A minibinder against a DUF952 domain-containing protein

The target is a DUF952 domain-containing protein from a Paracoccaceae bacterium. Its binding site spans helices, strands and loops, mixing aromatic and charged side chains.

Target sequence: MRKLMIYKILRQNEWMDLKSRGSTSGAPIDVQDGYIHFSTASQVAETTEKYFKGLDDLFIAAVDDSKMGNGLIWESARNNQLFPHLYRNLKLTEIIWCKALKLRNGKHILPSKLT

Starting binder, 75 residues: SDEEEMMERLRRQLMYMMMQARAIGEFEMLRELMMIRRMGLPPRVLRIILRAMRKELRRKMRERGVEYPYDDDFQ

Folding the sequences together gives this model.
């Protein structure tokens, strides 16, 4: 079975809240939209550039899509690409790793080996 | 169960959409959302309907100059 990593961009307060509570219903836009927004490795750079530009409090959390169950649904959105959408809360125990994003010259520096 | 969690999220989405429709004066859409709430649709059907209606609602919000943090192409 092929493993695919998917990524959530979090503000620092959202990451701290997730760590404190053990689960999250997502960012405000996730609650409004009815699912938690994720990105693939090929999608996440554009996400940070278009929607998180200049913010210095970002984290990127990695999750294994194969472990998410039937609540994870791939649906078309930006540029008619499929994006992973989670129709349930995200648990802290599902996060493989989480890292702060450095900001250089107005651009977020992603971890070097996103898969 | 996963279906129960999905239904709970979809009901929450629906209520949020009803609040938005009311706030921008889209009373026909509000009426449609209220009808959908009462129909008791299964979650996979409700998901499809709400995705379509959310696109339309966000278009109408944009036409009225209502700001939101993301456009309808977010992700």
């Amino acid at each position: 079975m092929r493993k695919l990593m998917i990524y959530k961009i979090l503000r620092q307060n959202e990451w701290m809240d997730l760590k404190s509570r053990g689960s999250t219903s997502g960012a405000p836009i996730d609650v409004q939209d009815g699912y938690i927004h994720f990105s693939t490795a090929s999608q996440v750079a554009e996400t940070t550039e278009k929607y998180f530009k200049g913010l210095d409090d970002l984290f990127i959390a990695a999750v294994d899509d194969s472990k998410m169950g039937n609540g994870l649904i791939w649906e078309s959105a930006r540029n008619n690409q499929l994006f992973p959408h989670l129709y349930r809360n995200l648990k802290l125990t599902e996060i493989i790793w989480c890292k702060a994003l450095k900001l250089r010259n107005g651009k977020h520096i992603l971890p070097s080996k996103l898969t | 169960s996963d279906e129960e969690e999905m239904m709970e999220r979809l009901r929450r989405q629906l209520m949020y959409m009803m609040m938005q429709a009311r706030a921008i004066g889209e009373f026909e859409m509000l009426r449609e959302l209220m009808m959908i709430r009462r129909m008791g649709l299964p979650p996979r059907v409700l998901r499809i309907i709400l995705r379509a209606m959310r696109k339309e609602l966000r278009r109408k919000m944009r036409e009225r100059g209502v700001e939101y943090p993301y456009d309808d192409d977010f992700q």

The binder engages through its first and third helices and its C-terminal tail. Each mutant is compared with the parent sequence, the best design so far. All structures and effects here come from computation, not laboratory measurement.

In the first mutant, R47M/D71H, the binder gives up Arg47, which lies against target Ile73 and Tyr87 and pairs with Glu75, and Asp71, which hydrogen-bonds to target Tyr51. It is predicted to grip far worse. No reliable pose emerges, and either loss could be responsible.

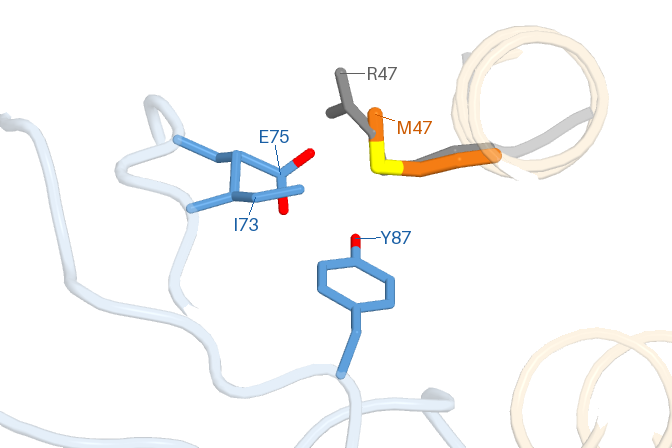
R47M near target Ile73, Glu75 and Tyr87, with the old side chain gray, the new one orange and target residues blue. Dashes in these pictures mark polar contacts in a single prediction; a bond that most other predictions lack is treated as absent in the text.

F74V replaces a tail ring resting on target Ile29, His37 and Tyr51. Modelling suggests that it greatly hinders recognition. The binder finds no dependable position, perhaps because valine cannot span this surface.

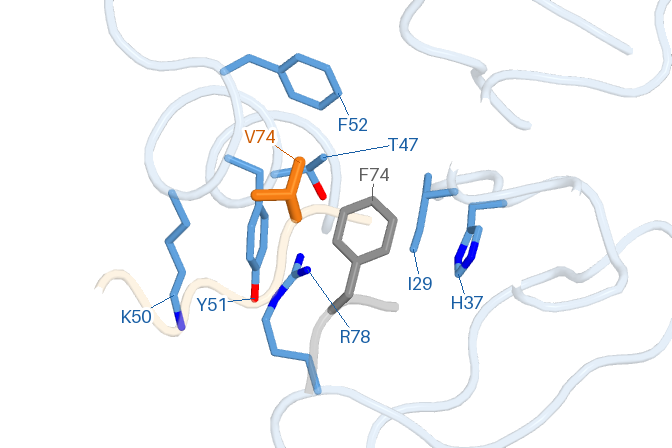
F74V overlaid on the parent pose, near target Ile29, His37 and Tyr51.

D2R/R47W changes Asp2, bonded to the backbone of target Asn70, and Arg47, partner of target Glu75. Predicted affinity stands far below the parent's. The pose is uncertain, so charge reversal and added bulk cannot be told apart as causes.

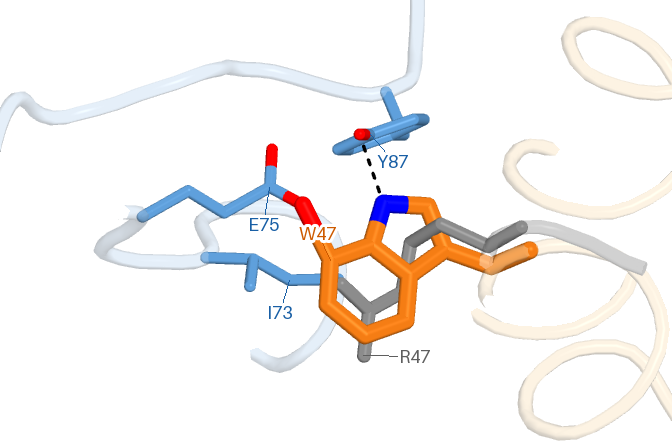
R47W near target Ile73, Glu75 and Tyr87.

D71E/D73A alters the tail's Asp71, bonded to target Tyr51, and Asp73, which meets target Arg78 through packing and a backbone hydrogen bond. The expected grip is much weaker. No convincing complex forms, suggesting that at least one aspartate helps seat the tail.

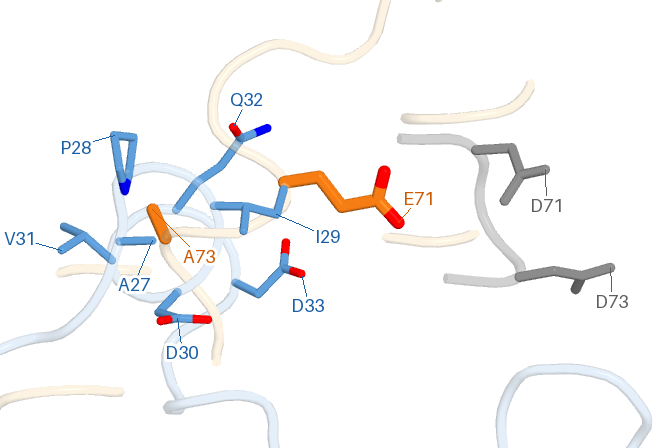
D71E/D73A overlaid on the parent pose, near target Ala27 through Asp33.

R51K/F74Y changes the third helix's Arg51, which binds target Glu75 and the Ser76 backbone, and the Phe74 ring beside target His37. The model suggests little effect on recognition. Lys51 loses the salt bridge but keeps the other contacts, while Tyr74 sits as phenylalanine does. The parent is retained.

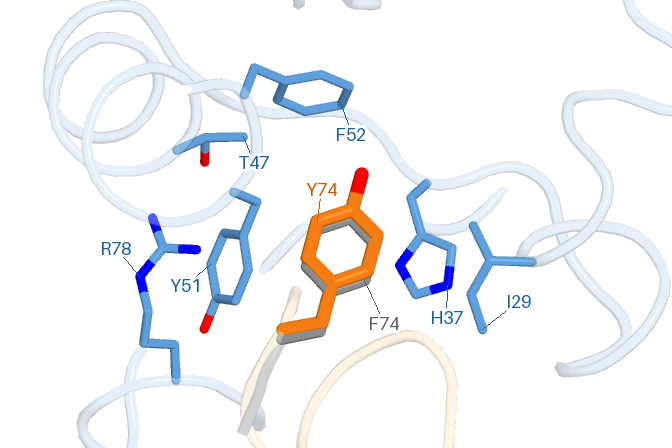
F74Y near target Ile29, His37 and Tyr51.

F74D puts an acid in place of the ring on target Ile29, His37 and Tyr51. Computed affinity falls below the parent's. Asp74 hydrogen-bonds to target Tyr51, but its packing disappears and binder Asp71 loses its own bond to that tyrosine. A polar contact apparently cannot replace the aromatic face.

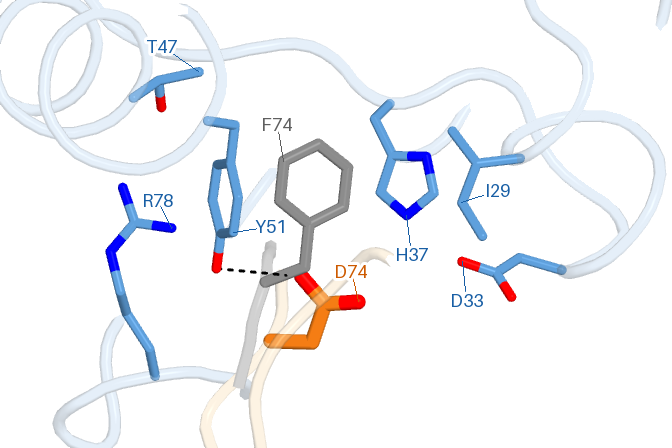
F74D near target Ile29, His37 and Tyr51.

Q13A/R54K alters Gln13, which touches target Asp33 and Gly34, and Arg54, which pairs with Asp33 and hydrogen-bonds to target Tyr35. This binder is predicted to hold far less well. Its placement is unresolved, leaving the responsible mutation unknown.

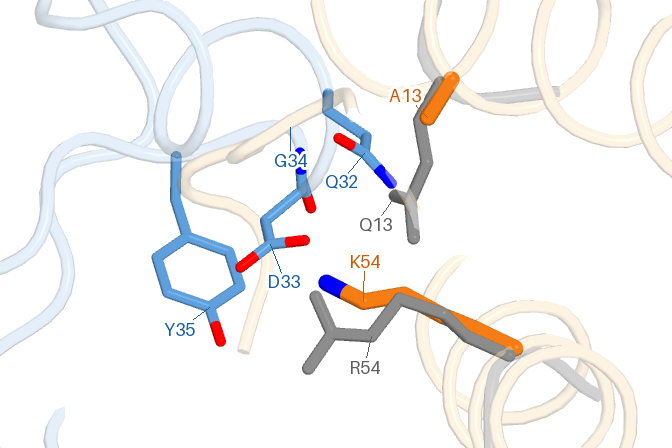
Q13A/R54K overlaid on the parent pose, near target Asp33, Gly34 and Tyr35.

R9T/R47M removes Arg9, which hydrogen-bonds to target Ser25 and Asn89 and lies along Gly34, Tyr87 and Arg88, together with the Arg47 link to target Glu75. Modelling suggests poorer recognition. Thr9 retains contact with Tyr87 and Arg88, and Met47 with Ile73 and Tyr87. The Glu75 salt bridge goes, as does that between binder Arg54 and target Asp33, which may explain the decline.

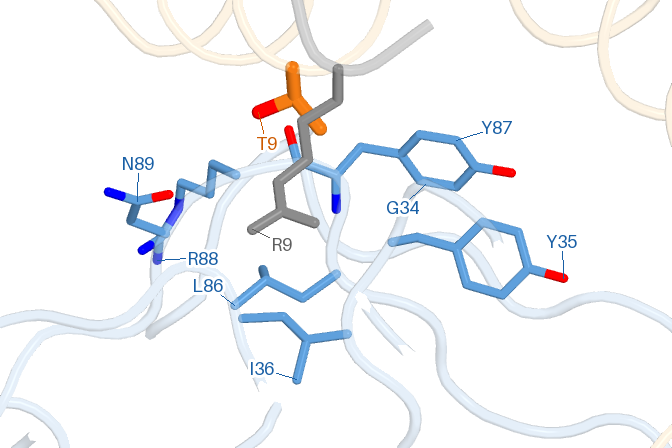
R9T near target Tyr87, Arg88 and Asn89.

R9M/F74Y again replaces Arg9, beside target Tyr87 and Arg88, and Phe74, beside target Tyr51. Predicted affinity stands above the parent's, and this mutant becomes the parent sequence. Met9 lies against target Gly34, Tyr35, Tyr87 and Arg88, while Tyr74 also reaches target Phe52. Extra packing, or removing a positive charge near Arg88, may help, but neither mutation is tested alone.

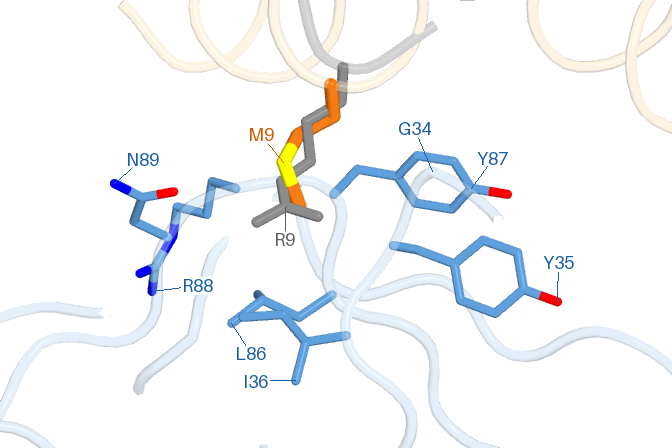
R9M near target Gly34, Tyr35, Tyr87 and Arg88.

D73A trims the aspartate that leans on target Arg78. The modelled grip weakens. Ala73 only grazes target Tyr51, and binder Gln75 stops packing against target Thr47. An acid near Arg78 may steady the tail.

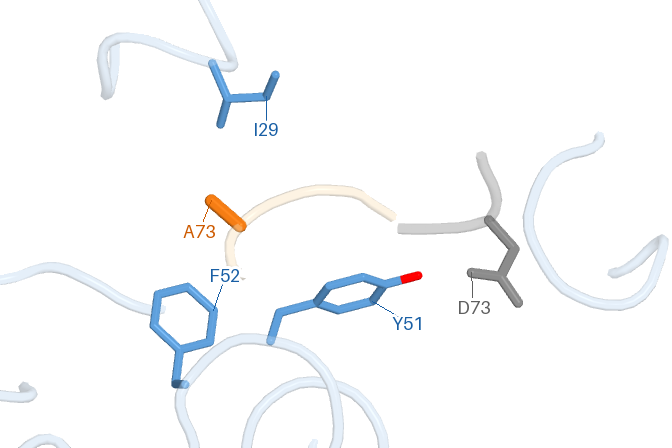
D73A near target Ile29, Tyr51 and Phe52, with the parent overlaid on the new pose.

M9S/Y68A shrinks Met9, lying between target Tyr35 and Tyr87, and the tail's Tyr68, which touches target Ile29 and bonds to Asp33. Predicted recognition is essentially unchanged, so the parent stays. Ala68 makes no lasting contact, but Ser9 hydrogen-bonds to the backbone of target Tyr87 and Arg88, possibly compensating for lost packing.

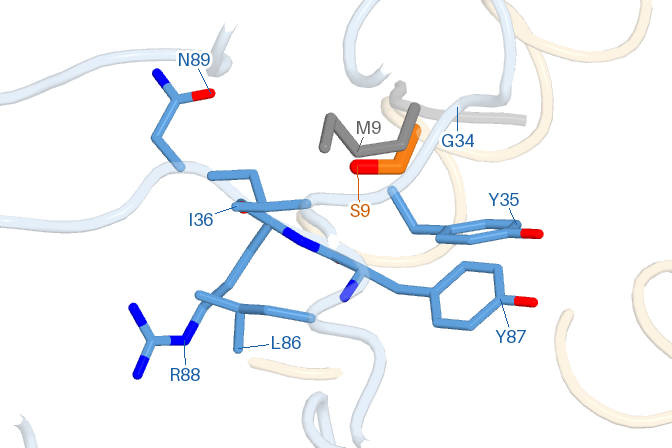
M9S near target Tyr35, Tyr87 and Arg88.

E5D/R12F changes Glu5, resting on target Arg88, and Arg12, which brushes target Ser25, Val31 and Asn89. Expected affinity drops below the parent's. Asp5 still meets Arg88, while Phe12 finds no steady partner. Binder Arg54 loses its salt bridge to target Asp33, a possible indirect cause.

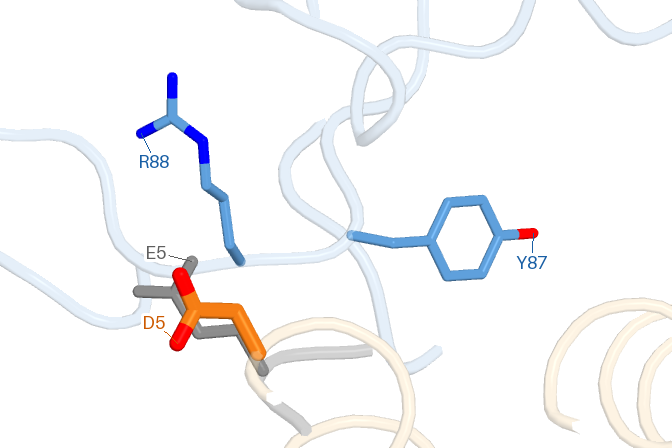
E5D near target Tyr87 and Arg88.

Q13A alone shortens the first-helix glutamine pressed against target Asp33 and Gly34. The binder is predicted to grip better, and this becomes the parent sequence. Ala13 makes only glancing contact, while binder Arg54 trades its hydrogen bond with target Tyr35 for one with the Asp33 backbone. Alanine may give this stretch room to settle. That casts suspicion on R54K in the earlier pair, although the parent differed.

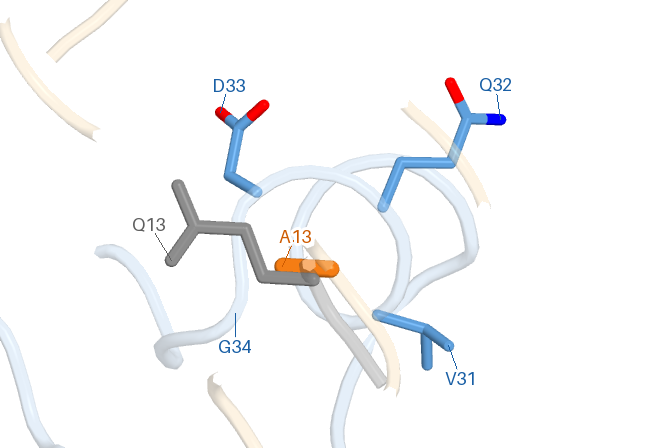
Q13A near target Val31, Gln32, Asp33 and Gly34.

E5Q/Y68L alters Glu5, against target Arg88, and Tyr68, now touching target Ile29 and bonded to Gln32. The model suggests that recognition is unaffected, and the parent is kept. Gln5 adds a hydrogen bond to the backbone of target Asn89, while Leu68 has no persistent contact. Neither the charge nor the ring seems essential.

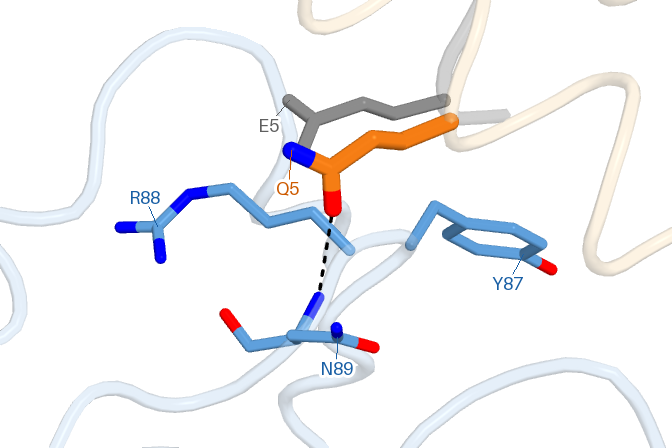
E5Q near target Tyr87, Arg88 and Asn89.

D73E lengthens the acid that packs against target Arg78 and shares a backbone hydrogen bond with it. Computed affinity is level with that of the parent, which remains. Glu73 merely skims target Tyr51, Arg78 and Asn79. Since alanine fares worse, charge may matter more than close contact.

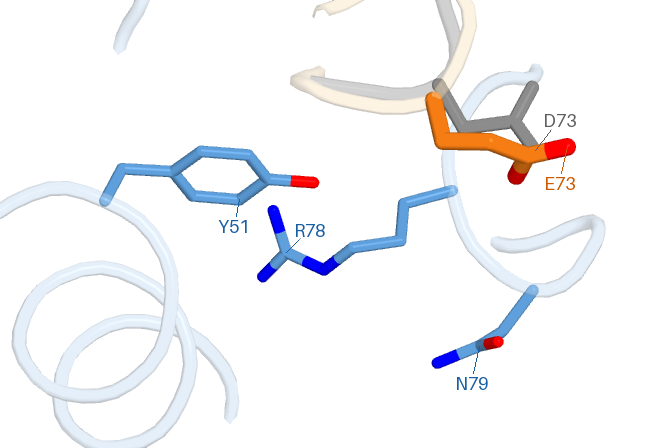
D73E near target Tyr51, Arg78 and Asn79.

R51K alone replaces the arginine bound to target Glu75 and the Ser76 backbone. The predicted grip is about the same, and the mutation is not adopted. Lys51 keeps the packing and hydrogen bond without the salt bridge, which therefore appears dispensable.

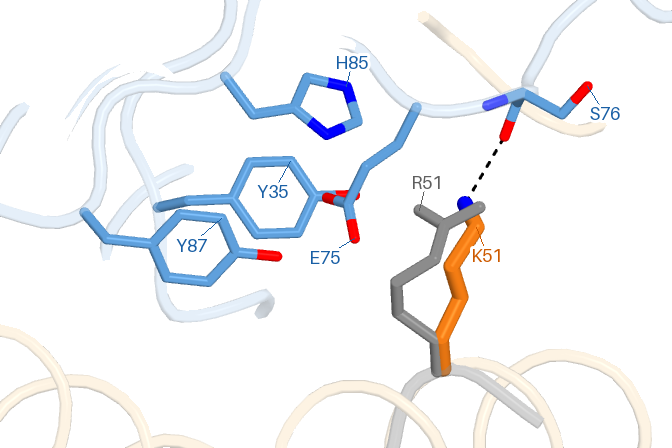
R51K near target Glu75 and Ser76.

L10T/K55M changes Leu10, seated on target Tyr87, and Lys55, which lightly touches target Ser76. Modelling suggests that the pair hinders recognition. Thr10 scarcely reaches Tyr87, and Met55 has no stable contact. Lost hydrophobic cover is a plausible cause, though the mutations are not separated.

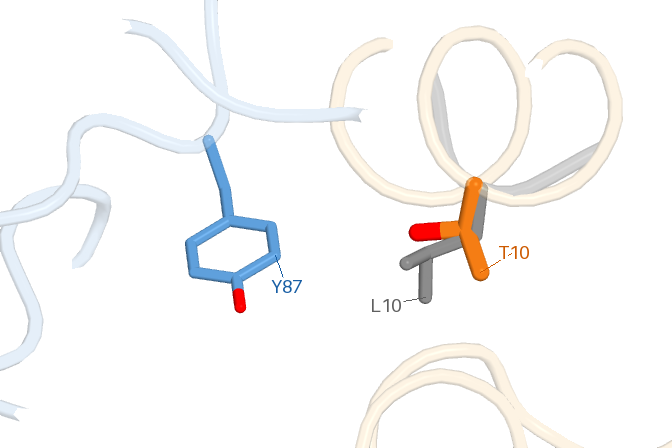
L10T near target Tyr87.

The best design carries R9M/Q13A/F74Y. It is predicted to bind far better than the starting binder, with a confidently modelled interface.

Final sequence: SDEEEMMEMLRRALMYMMMQARAIGEFEMLRELMMIRRMGLPPRVLRIILRAMRKELRRKMRERGVEYPYDDDYQ

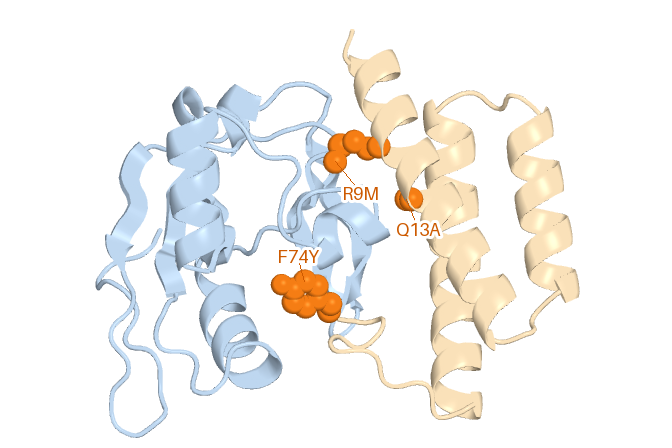
The final complex, with the target pale blue, the binder pale orange and side chains that differ from the start as orange spheres.

In the binder's tail, the predictions favor an aromatic ring at position 74 against target Ile29, His37 and Tyr51, and disfavor valine or aspartate there. Position 73 prefers an acid to alanine near target Arg78, while position 68 tolerates change. Binder Gln75, never mutated, makes hydrogen bonds to target His37, Ser39, Thr47 and His85.

On the first helix, the predictions favor a small residue at position 13 beside target Asp33 and Gly34. Methionine or serine appears to suit position 9, and leucine position 10, both facing target Tyr87. On the third helix, position 51 accepts lysine or arginine. Arg47 and Arg54, paired with target Glu75 and Asp33, are best kept: every mutant replacing either is predicted to bind worse, though each also carries another mutation.